# Designing an antibody Fv against a Sphingomonadaceae protein

Our target is a dinitrogenase iron-molybdenum cofactor biosynthesis domain-containing protein from Sphingomonadaceae.

Target sequence: MSHSALSRPEPSARTALLVTHSHEGTVLCPFFSKCDGLLIIDPDNGSREFRAREDDTPDAMCDLILKTGVHRLVLGFIGGPAAQKLRAAGIDIRLGSGALAVDELVIGFDDLPAAWAHPDGACADQ

Starting Fv: VH: QVQLVQSGAEVRKPGASVKVSCKASGDINDELIISWVRQAPGQGLEWMGSIAPAYGETAYAQKFQGRVTITADESTSTAYMELSSLRSEDTAIYYCARKEVFSQILTSWGKGTLVTVSS VL: DIQMTQSPSTLSASIGDRVTITCRASEGIFGYLAWYQQKPGKAPKLLIYKASTLYSGAPSRFSGSGSGTDFTLTISSLQPDDFATYYCQQFRSQELTFGGGTKLEIK

Computed backbone of the complex, before any changes:
Amino acid sequence: MSHSALSRPEPSARTALLVTHSHEGTVLCPFFSKCDGLLIIDPDNGSREFRAREDDTPDAMCDLILKTGVHRLVLGFIGGPAAQKLRAAGIDIRLGSGALAVDELVIGFDDLPAAWAHPDGACADQ
Amino acid sequence: QVQLVQSGAEVRKPGASVKVSCKASGDINDELIISWVRQAPGQGLEWMGSIAPAYGETAYAQKFQGRVTITADESTSTAYMELSSLRSEDTAIYYCARKEVFSQILTSWGKGTLVTVSS
Amino acid sequence: DIQMTQSPSTLSASIGDRVTITCRASEGIFGYLAWYQQKPGKAPKLLIYKASTLYSGAPSRFSGSGSGTDFTLTISSLQPDDFATYYCQQFRSQELTFGGGTKLEIK
Repeated sequence: MSHSALSRPEPSARTALLVTHSHEGTVLCPFFSKCDGLLIIDPDNGSREFRAREDDTPDAMCDLILKTGVHRLVLGFIGGPAAQKLRAAGIDIRLGSGALAVDELVIGFDDLPAAWAHPDGACADQ
Repeated sequence: QVQLVQSGAEVRKPGASVKVSCKASGDINDELIISWVRQAPGQGLEWMGSIAPAYGETAYAQKFQGRVTITADESTSTAYMELSSLRSEDTAIYYCARKEVFSQILTSWGKGTLVTVSS
Repeated sequence: DIQMTQSPSTLSASIGDRVTITCRASEGIFGYLAWYQQKPGKAPKLLIYKASTLYSGAPSRFSGSGSGTDFTLTISSLQPDDFATYYCQQFRSQELTFGGGTKLEIK
């Protein structure tokens, strides 16, 4: 494993997506248990990287996402515990559309709906 | 197309809990998401939470965190919503609805379950 | 929470009228808005999603417009079947919130 942590910048555009591979190509997958893995796209330099899921549990998928070092994630649904874990690591989680190609989702990331509108995680309020 | 069948009306006293069921049938797959929405008499709609039964993962509205527990039994395609520490203002019709994962809209609705909280 | 404000709360209209109902979000939601129709004793029914896209099976006399914070639902020529309560719903996130509703009554 190469150690590239020397000055790895916070790449604003580097984005992970949950994906499934099909005859029509790589498409967004909504759920951890349904996906083939993560597709990581950096639109600034055009790099693409696929990391297959290792285990079908939500915790294993969260760990896989965290290992990528991304701060941008696209999926279709995420539960509270998983979202809290990923958001605590500074990951911005957005909800994609199955009608859009993965590159369109990455380019249009800032326009995607957030998985949670506010990161307040507040317990009780009035 | 998905059909949602909810359990019958419930009457509870303040401080008790209630558990409402929602059985899905029809064209079901592992992308099913069930959402719970309540409507107090003469009032609007209020989202409580959602579950993806294939994952067992839940998302709760902040207002209901700590009082609502949403679960599912994938083998029976049934979601459950349990609301605890009931108060009179929890009197409402509780709907389950199918949430479309990519558009976040509620496409198929159950008929609702009336929960009455009275002393 | 993103708060949704509908107006008017009640509207009286006659068959054949053109009716407009408004919905305002407390912050920008782009076009992530849906409209539902609810008749007494029934569950809500989806009419429009993504602000302006008519849902399958909804009558073509319904249309939606708006983006950002201000949205409208329009019924071009009111029919007897249209007397109901209408709700807007934002889905800018998984935290869904609804407007307070607009009850459309026969005049």

Every structure and outcome we discuss comes from a computer prediction, and none from a binding experiment.

## 1. H:T58A/H:L106F

We begin in the heavy chain (H: and L: mark the antibody chains, target residues have no prefix, and each chain is numbered sequentially). H:T58, in CDR-H2, shares a backbone hydrogen bond with G80. H:L106, in CDR-H3, has no stable contact with the target.

The predicted effect is positive, so this design becomes the parent on which we build. Alanine keeps the bond, and H:F106 stays off the target. Nearby, H:S50 and H:Y55 settle against F77, and H:A54 forms a backbone hydrogen bond to S33. CDR-H2 may sit better, though we cannot credit either substitution alone.

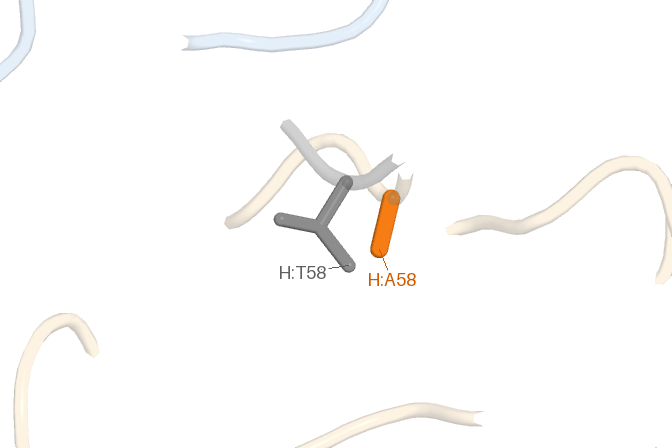
H:T58A, with no target residue near enough to draw; in close-ups, old side chains are gray, new ones orange and target residues blue. Here and below, any dashes link polar atoms that lie close in one sampled model; only those that persist from model to model count as bonds in the text.

## 2. H:E31L/H:Y55F/H:E57N

H:E31, in CDR-H1, touches P30. In CDR-H2, H:Y55 lies against F31, F32, F77 and I78 and hydrogen-bonds to the G79 backbone, while H:E57 meets P58, G79 and P81.

The modelled interface deteriorates sharply. Leucine adds F31, but phenylalanine trades F77, I78 and the G79 bond for S33, and asparagine only grazes the target. The tyrosine hydroxyl may be what holds the ring in place.

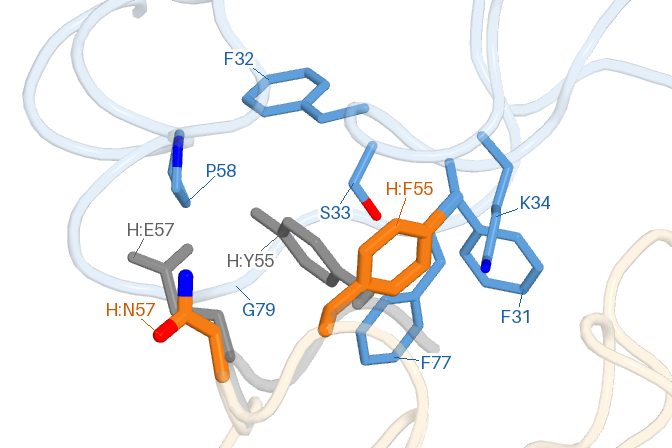
H:Y55F/H:E57N beside F31, F32, S33, P58, F77 and G79.

## 3. H:I33V/H:Y55I

Back on the parent, we shorten H:I33, which rests on F31 and F77, and replace the tyrosine that shares those rings.

Here the predicted effect is negative. Both new residues reach F31 and F77, but H:I55 misses F32, I78 and the G79 bond. Hydrophobicity alone seems insufficient at this position.

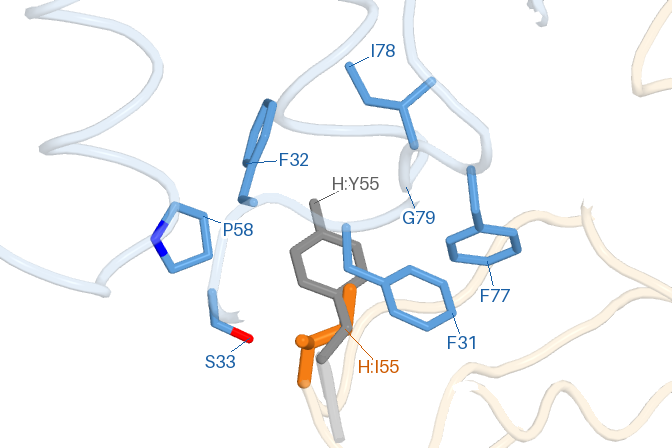
H:Y55I with F31, F32, F77, I78 and G79.

## 4. L:S93T/L:Q94E

Now we turn to CDR-L3. L:S93 touches W116. L:Q94 fits among F77, I78, L95 and A115, hydrogen-bonding to the backbones of I78 and A115.

The modelled interface deteriorates. Threonine moves to A117, while glutamate holds A114 and A115 but leaves F77, I78 and L95. A plausible reason is that a carboxylate is costly to bury and, unlike an amide, cannot donate a hydrogen bond.

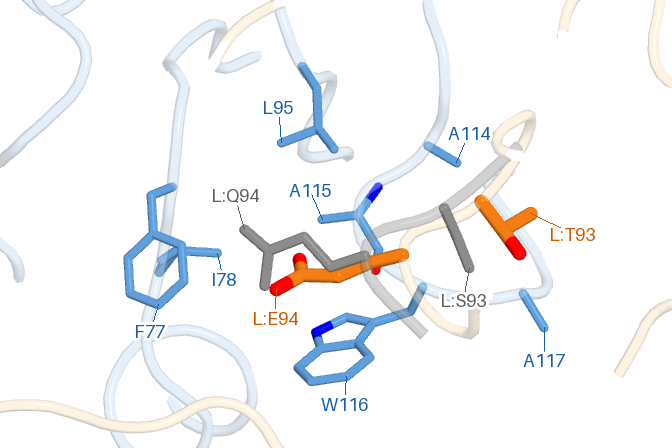
L:S93T/L:Q94E near I78, L95 and A114 to A117.

## 5. H:E31Y/H:Y55R

This design puts an aromatic ring where H:E31 meets P30, and arginine where H:Y55 meets the target's phenylalanines.

The predicted effect is strongly negative. H:Y31 adds F31, but arginine leaves the aromatic patch to hydrogen-bond with S33 and the D56 backbone. Its charge probably suits that nonpolar surface poorly.

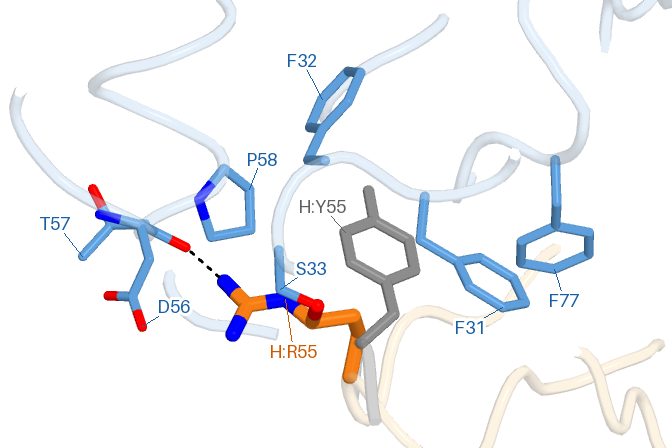
H:Y55R with F31, F32, S33, D56 and F77.

## 6. H:K99L/L:R92K

H:K99, in CDR-H3, just brushes F77. L:R92 bonds to the backbones of L112 and A114, despite sitting near the like charge of the target's R94.

We see the modelled interface deteriorate badly. Leucine makes no lasting contact. Lysine keeps the A114 bond and the charged neighbor but loses L112, and several CDR-H2 contacts go too. These modest changes do not fully explain so large a drop.

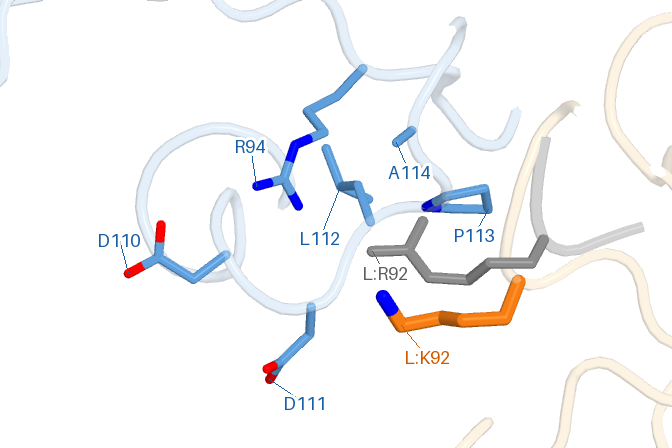
L:R92K near R94, L112, P113 and A114.

## 7. H:T107V/L:F91W

H:T107, in CDR-H3, has no regular partner on the target, and L:F91, in CDR-L3, only skims P113.

The modelled interface improves, giving us a new parent. Valine remains out of contact, while tryptophan rests fully against P113. Proline stacks well on aromatic faces, so the larger ring is a likely contributor, although valine could help indirectly.

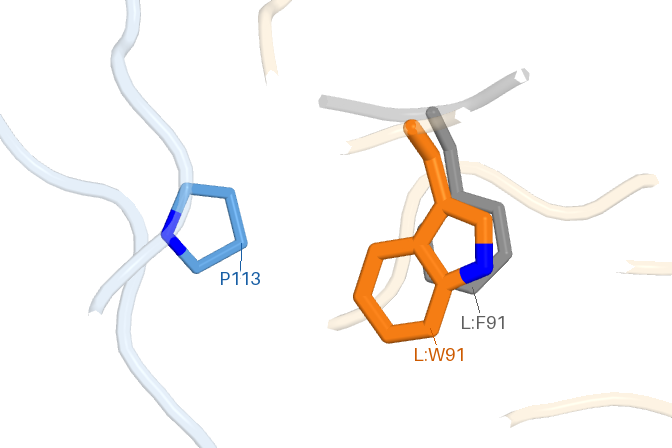
L:F91W next to P113.

## 8. H:I33S/H:Y55S/L:S93Q

Serines replace H:I33 and H:Y55, which both cover F31 and F77. Glutamine replaces L:S93, which in this parent touches A117.

The predicted effect is heavily negative. The antibody can no longer be placed reliably on the target, so we cannot read its contacts. Presumably two small polar residues leave too little to cover the aromatic patch.

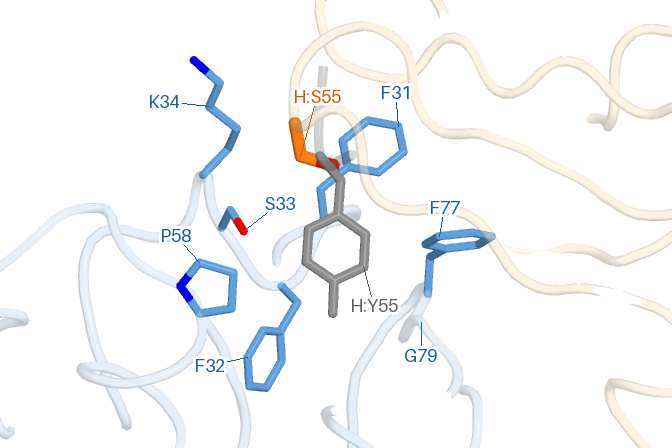
H:Y55S with F31, F32, P58, F77 and G79.

## 9. H:Y55L/H:Q104L

Next come two leucines. H:Y55 now spans F31, F32, P58 and F77 to G79, and H:Q104, in CDR-H3, leans on L95.

For this pair, the predicted effect is negative. H:L104 keeps L95, but H:L55 retains only F77. Like isoleucine, leucine apparently cannot match tyrosine's reach and hydrogen bond.

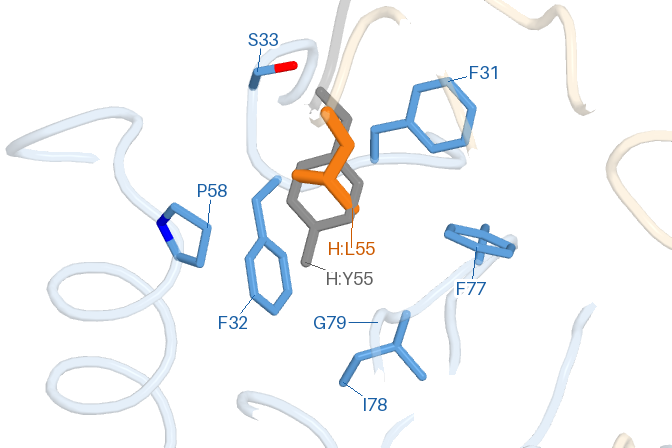
H:Y55L among F31, F32, P58, F77, I78 and G79.

## 10. H:I33R/H:S50A/H:F102I

H:I33 touches F31 and F77, and H:S50 also meets F77. H:F102, in CDR-H3, nestles among L28, C29, P30, G76 and G96 to G98.

The modelled interface deteriorates severely, leaving no trustworthy arrangement of the complex. A charge beside the phenylalanines could be responsible, as could the loss of a flat ring from a glycine-lined site.

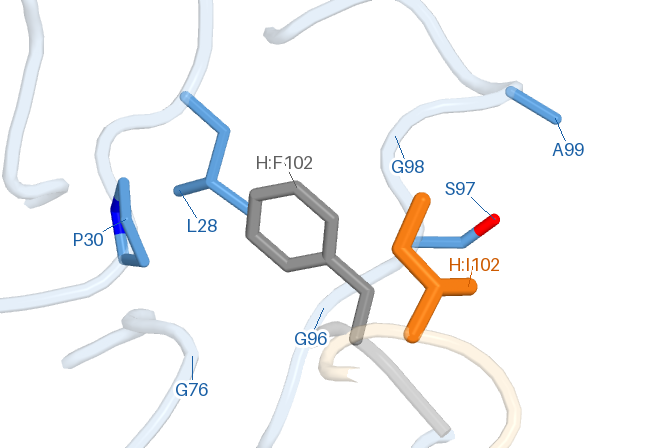
H:F102I, overlaid on the parent's pose, with L28, P30, G76 and G96 to G98.

## 11. H:A52L/L:F30Y

H:A52, in CDR-H2, sits against F31 and F77. L:F30, in CDR-L1, touches D111.

This time the predicted effect is strongly negative. Leucine meets the same rings and tyrosine adds a hydrogen bond to D111, yet H:E31 loses P30, H:S50 loses F77 and H:A54 loses its S33 bond. The bulkier leucine may push the heavy-chain loops out of position.

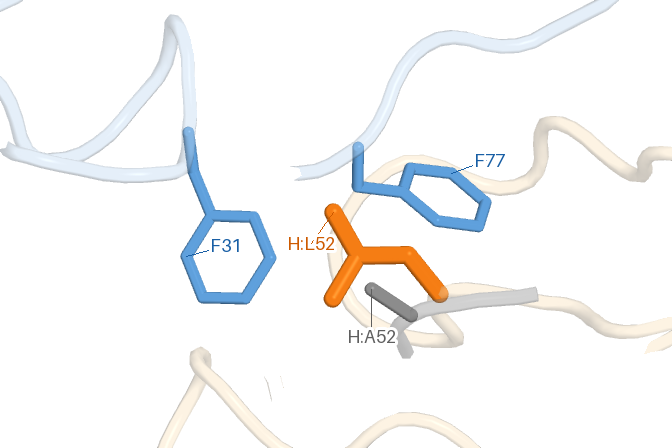
H:A52L against F31 and F77.

## 12. H:E31K/L:F30G/L:S93T

We reverse the charge of H:E31 beside P30, remove the L:F30 ring from D111, and add a methyl group to L:S93 beside A117.

The modelled interface improves, and this design becomes the parent. Lysine keeps P30, glycine gives up D111, and threonine shifts to W116. H:Q104 gains a bond to the G76 backbone, while H:D30 loses its salt bridge with K34. The contacts point to no single cause, but the ring and the salt bridge both look dispensable here.

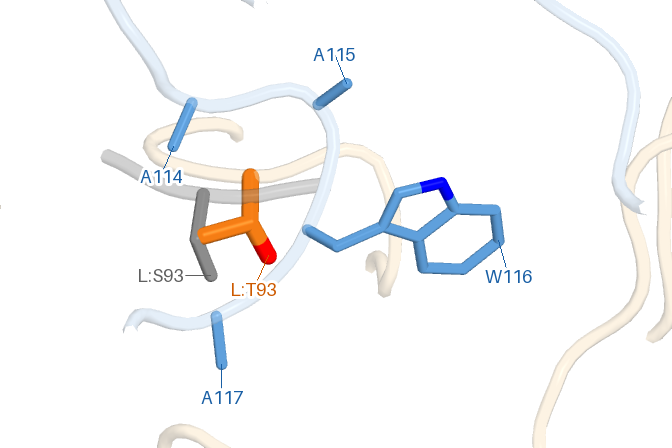
L:S93T alongside A114, A115, W116 and A117.

## 13. L:T93S/L:Q94R

L:T93, which touches W116, returns to serine. Arginine replaces L:Q94, which touches L95 and bonds to the backbones of I78, A114 and A115.

The predicted effect is negative, and large. Serine merely grazes A114. Arginine still bonds to A114 and A115 but swaps I78 and L95 for W116. As in design 4, the result suggests that glutamine's length and neutral amide suit this spot.

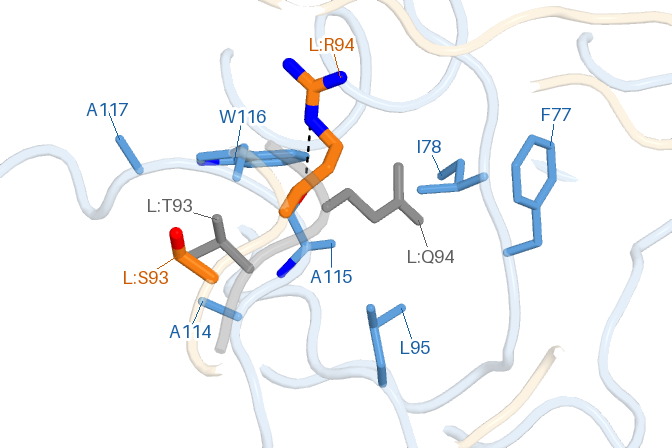
L:T93S/L:Q94R with I78, L95, A114, A115 and W116.

## 14. H:F102S/L:Q94W

Here we shrink H:F102 in its site between L28 and G98, and enlarge L:Q94 beside I78 and L95.

The modelled interface deteriorates greatly. Serine makes only glancing contacts, and tryptophan lies along A115 to A117, away from I78 and L95. We have probably removed two anchors at once.

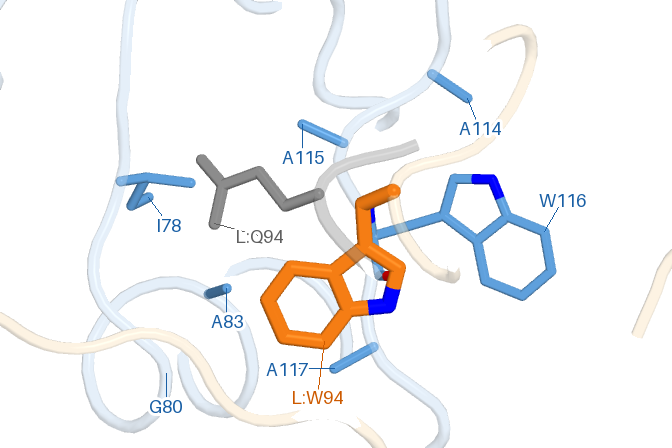
L:Q94W near I78 and A114 to A117.

## 15. H:A54D/H:A58H

Both of these CDR-H2 alanines make backbone hydrogen bonds, H:A54 to S33 and H:A58 to G80.

Their replacement has a strongly negative predicted effect. Histidine keeps the G80 bond, aspartate exchanges the S33 bond for a salt bridge with K34, and H:Y55 loses F32 and P58. Larger side chains may unseat the loop, costing more than the salt bridge returns.

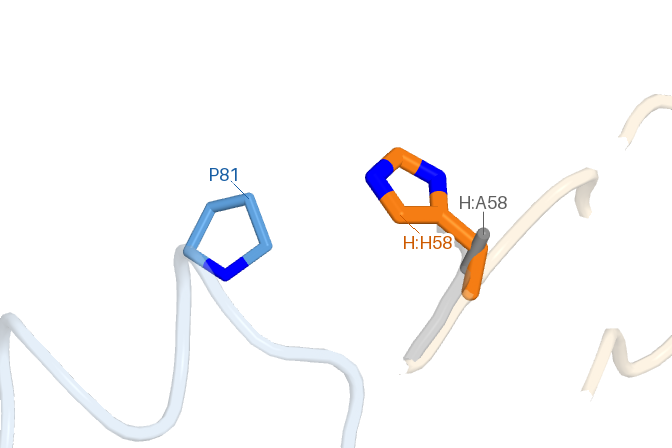
H:A58H beside P81.

## What this target wants

Design 12 is the best overall, with a modelled interface far better than the starting one. It carries H:E31K/H:T58A/H:L106F/H:T107V/L:F30G/L:F91W/L:S93T.

Its sequence is: VH: QVQLVQSGAEVRKPGASVKVSCKASGDINDKLIISWVRQAPGQGLEWMGSIAPAYGEAAYAQKFQGRVTITADESTSTAYMELSSLRSEDTAIYYCARKEVFSQIFVSWGKGTLVTVSS VL: DIQMTQSPSTLSASIGDRVTITCRASEGIGGYLAWYQQKPGKAPKLLIYKASTLYSGAPSRFSGSGSGTDFTLTISSLQPDDFATYYCQQWRTQELTFGGGTKLEIK

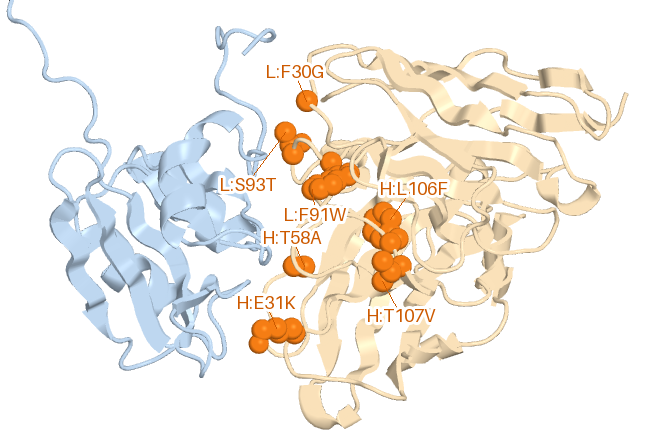
The whole final complex, with the target pale blue, the binder pale orange and side chains that differ from the start as orange spheres.

Since the substitutions always come in groups, our lessons about single positions are inferences. The predictions favor three anchors: tyrosine at H:55, covering the F31 and F77 patch and bonding to G79; phenylalanine at H:102, filling the site lined by L28, P30 and glycines; and glutamine at L:94, reaching I78 and L95.

Around them, they favor a hydrophobic residue at H:33, small residues at H:52, H:54 and H:58, a broad ring at L:91 against P113, and arginine at L:92 bonding to L112. They argue against shrinking or charging the anchors, putting polar replacements on the aromatic patch, and crowding CDR-H2, even for a new salt bridge.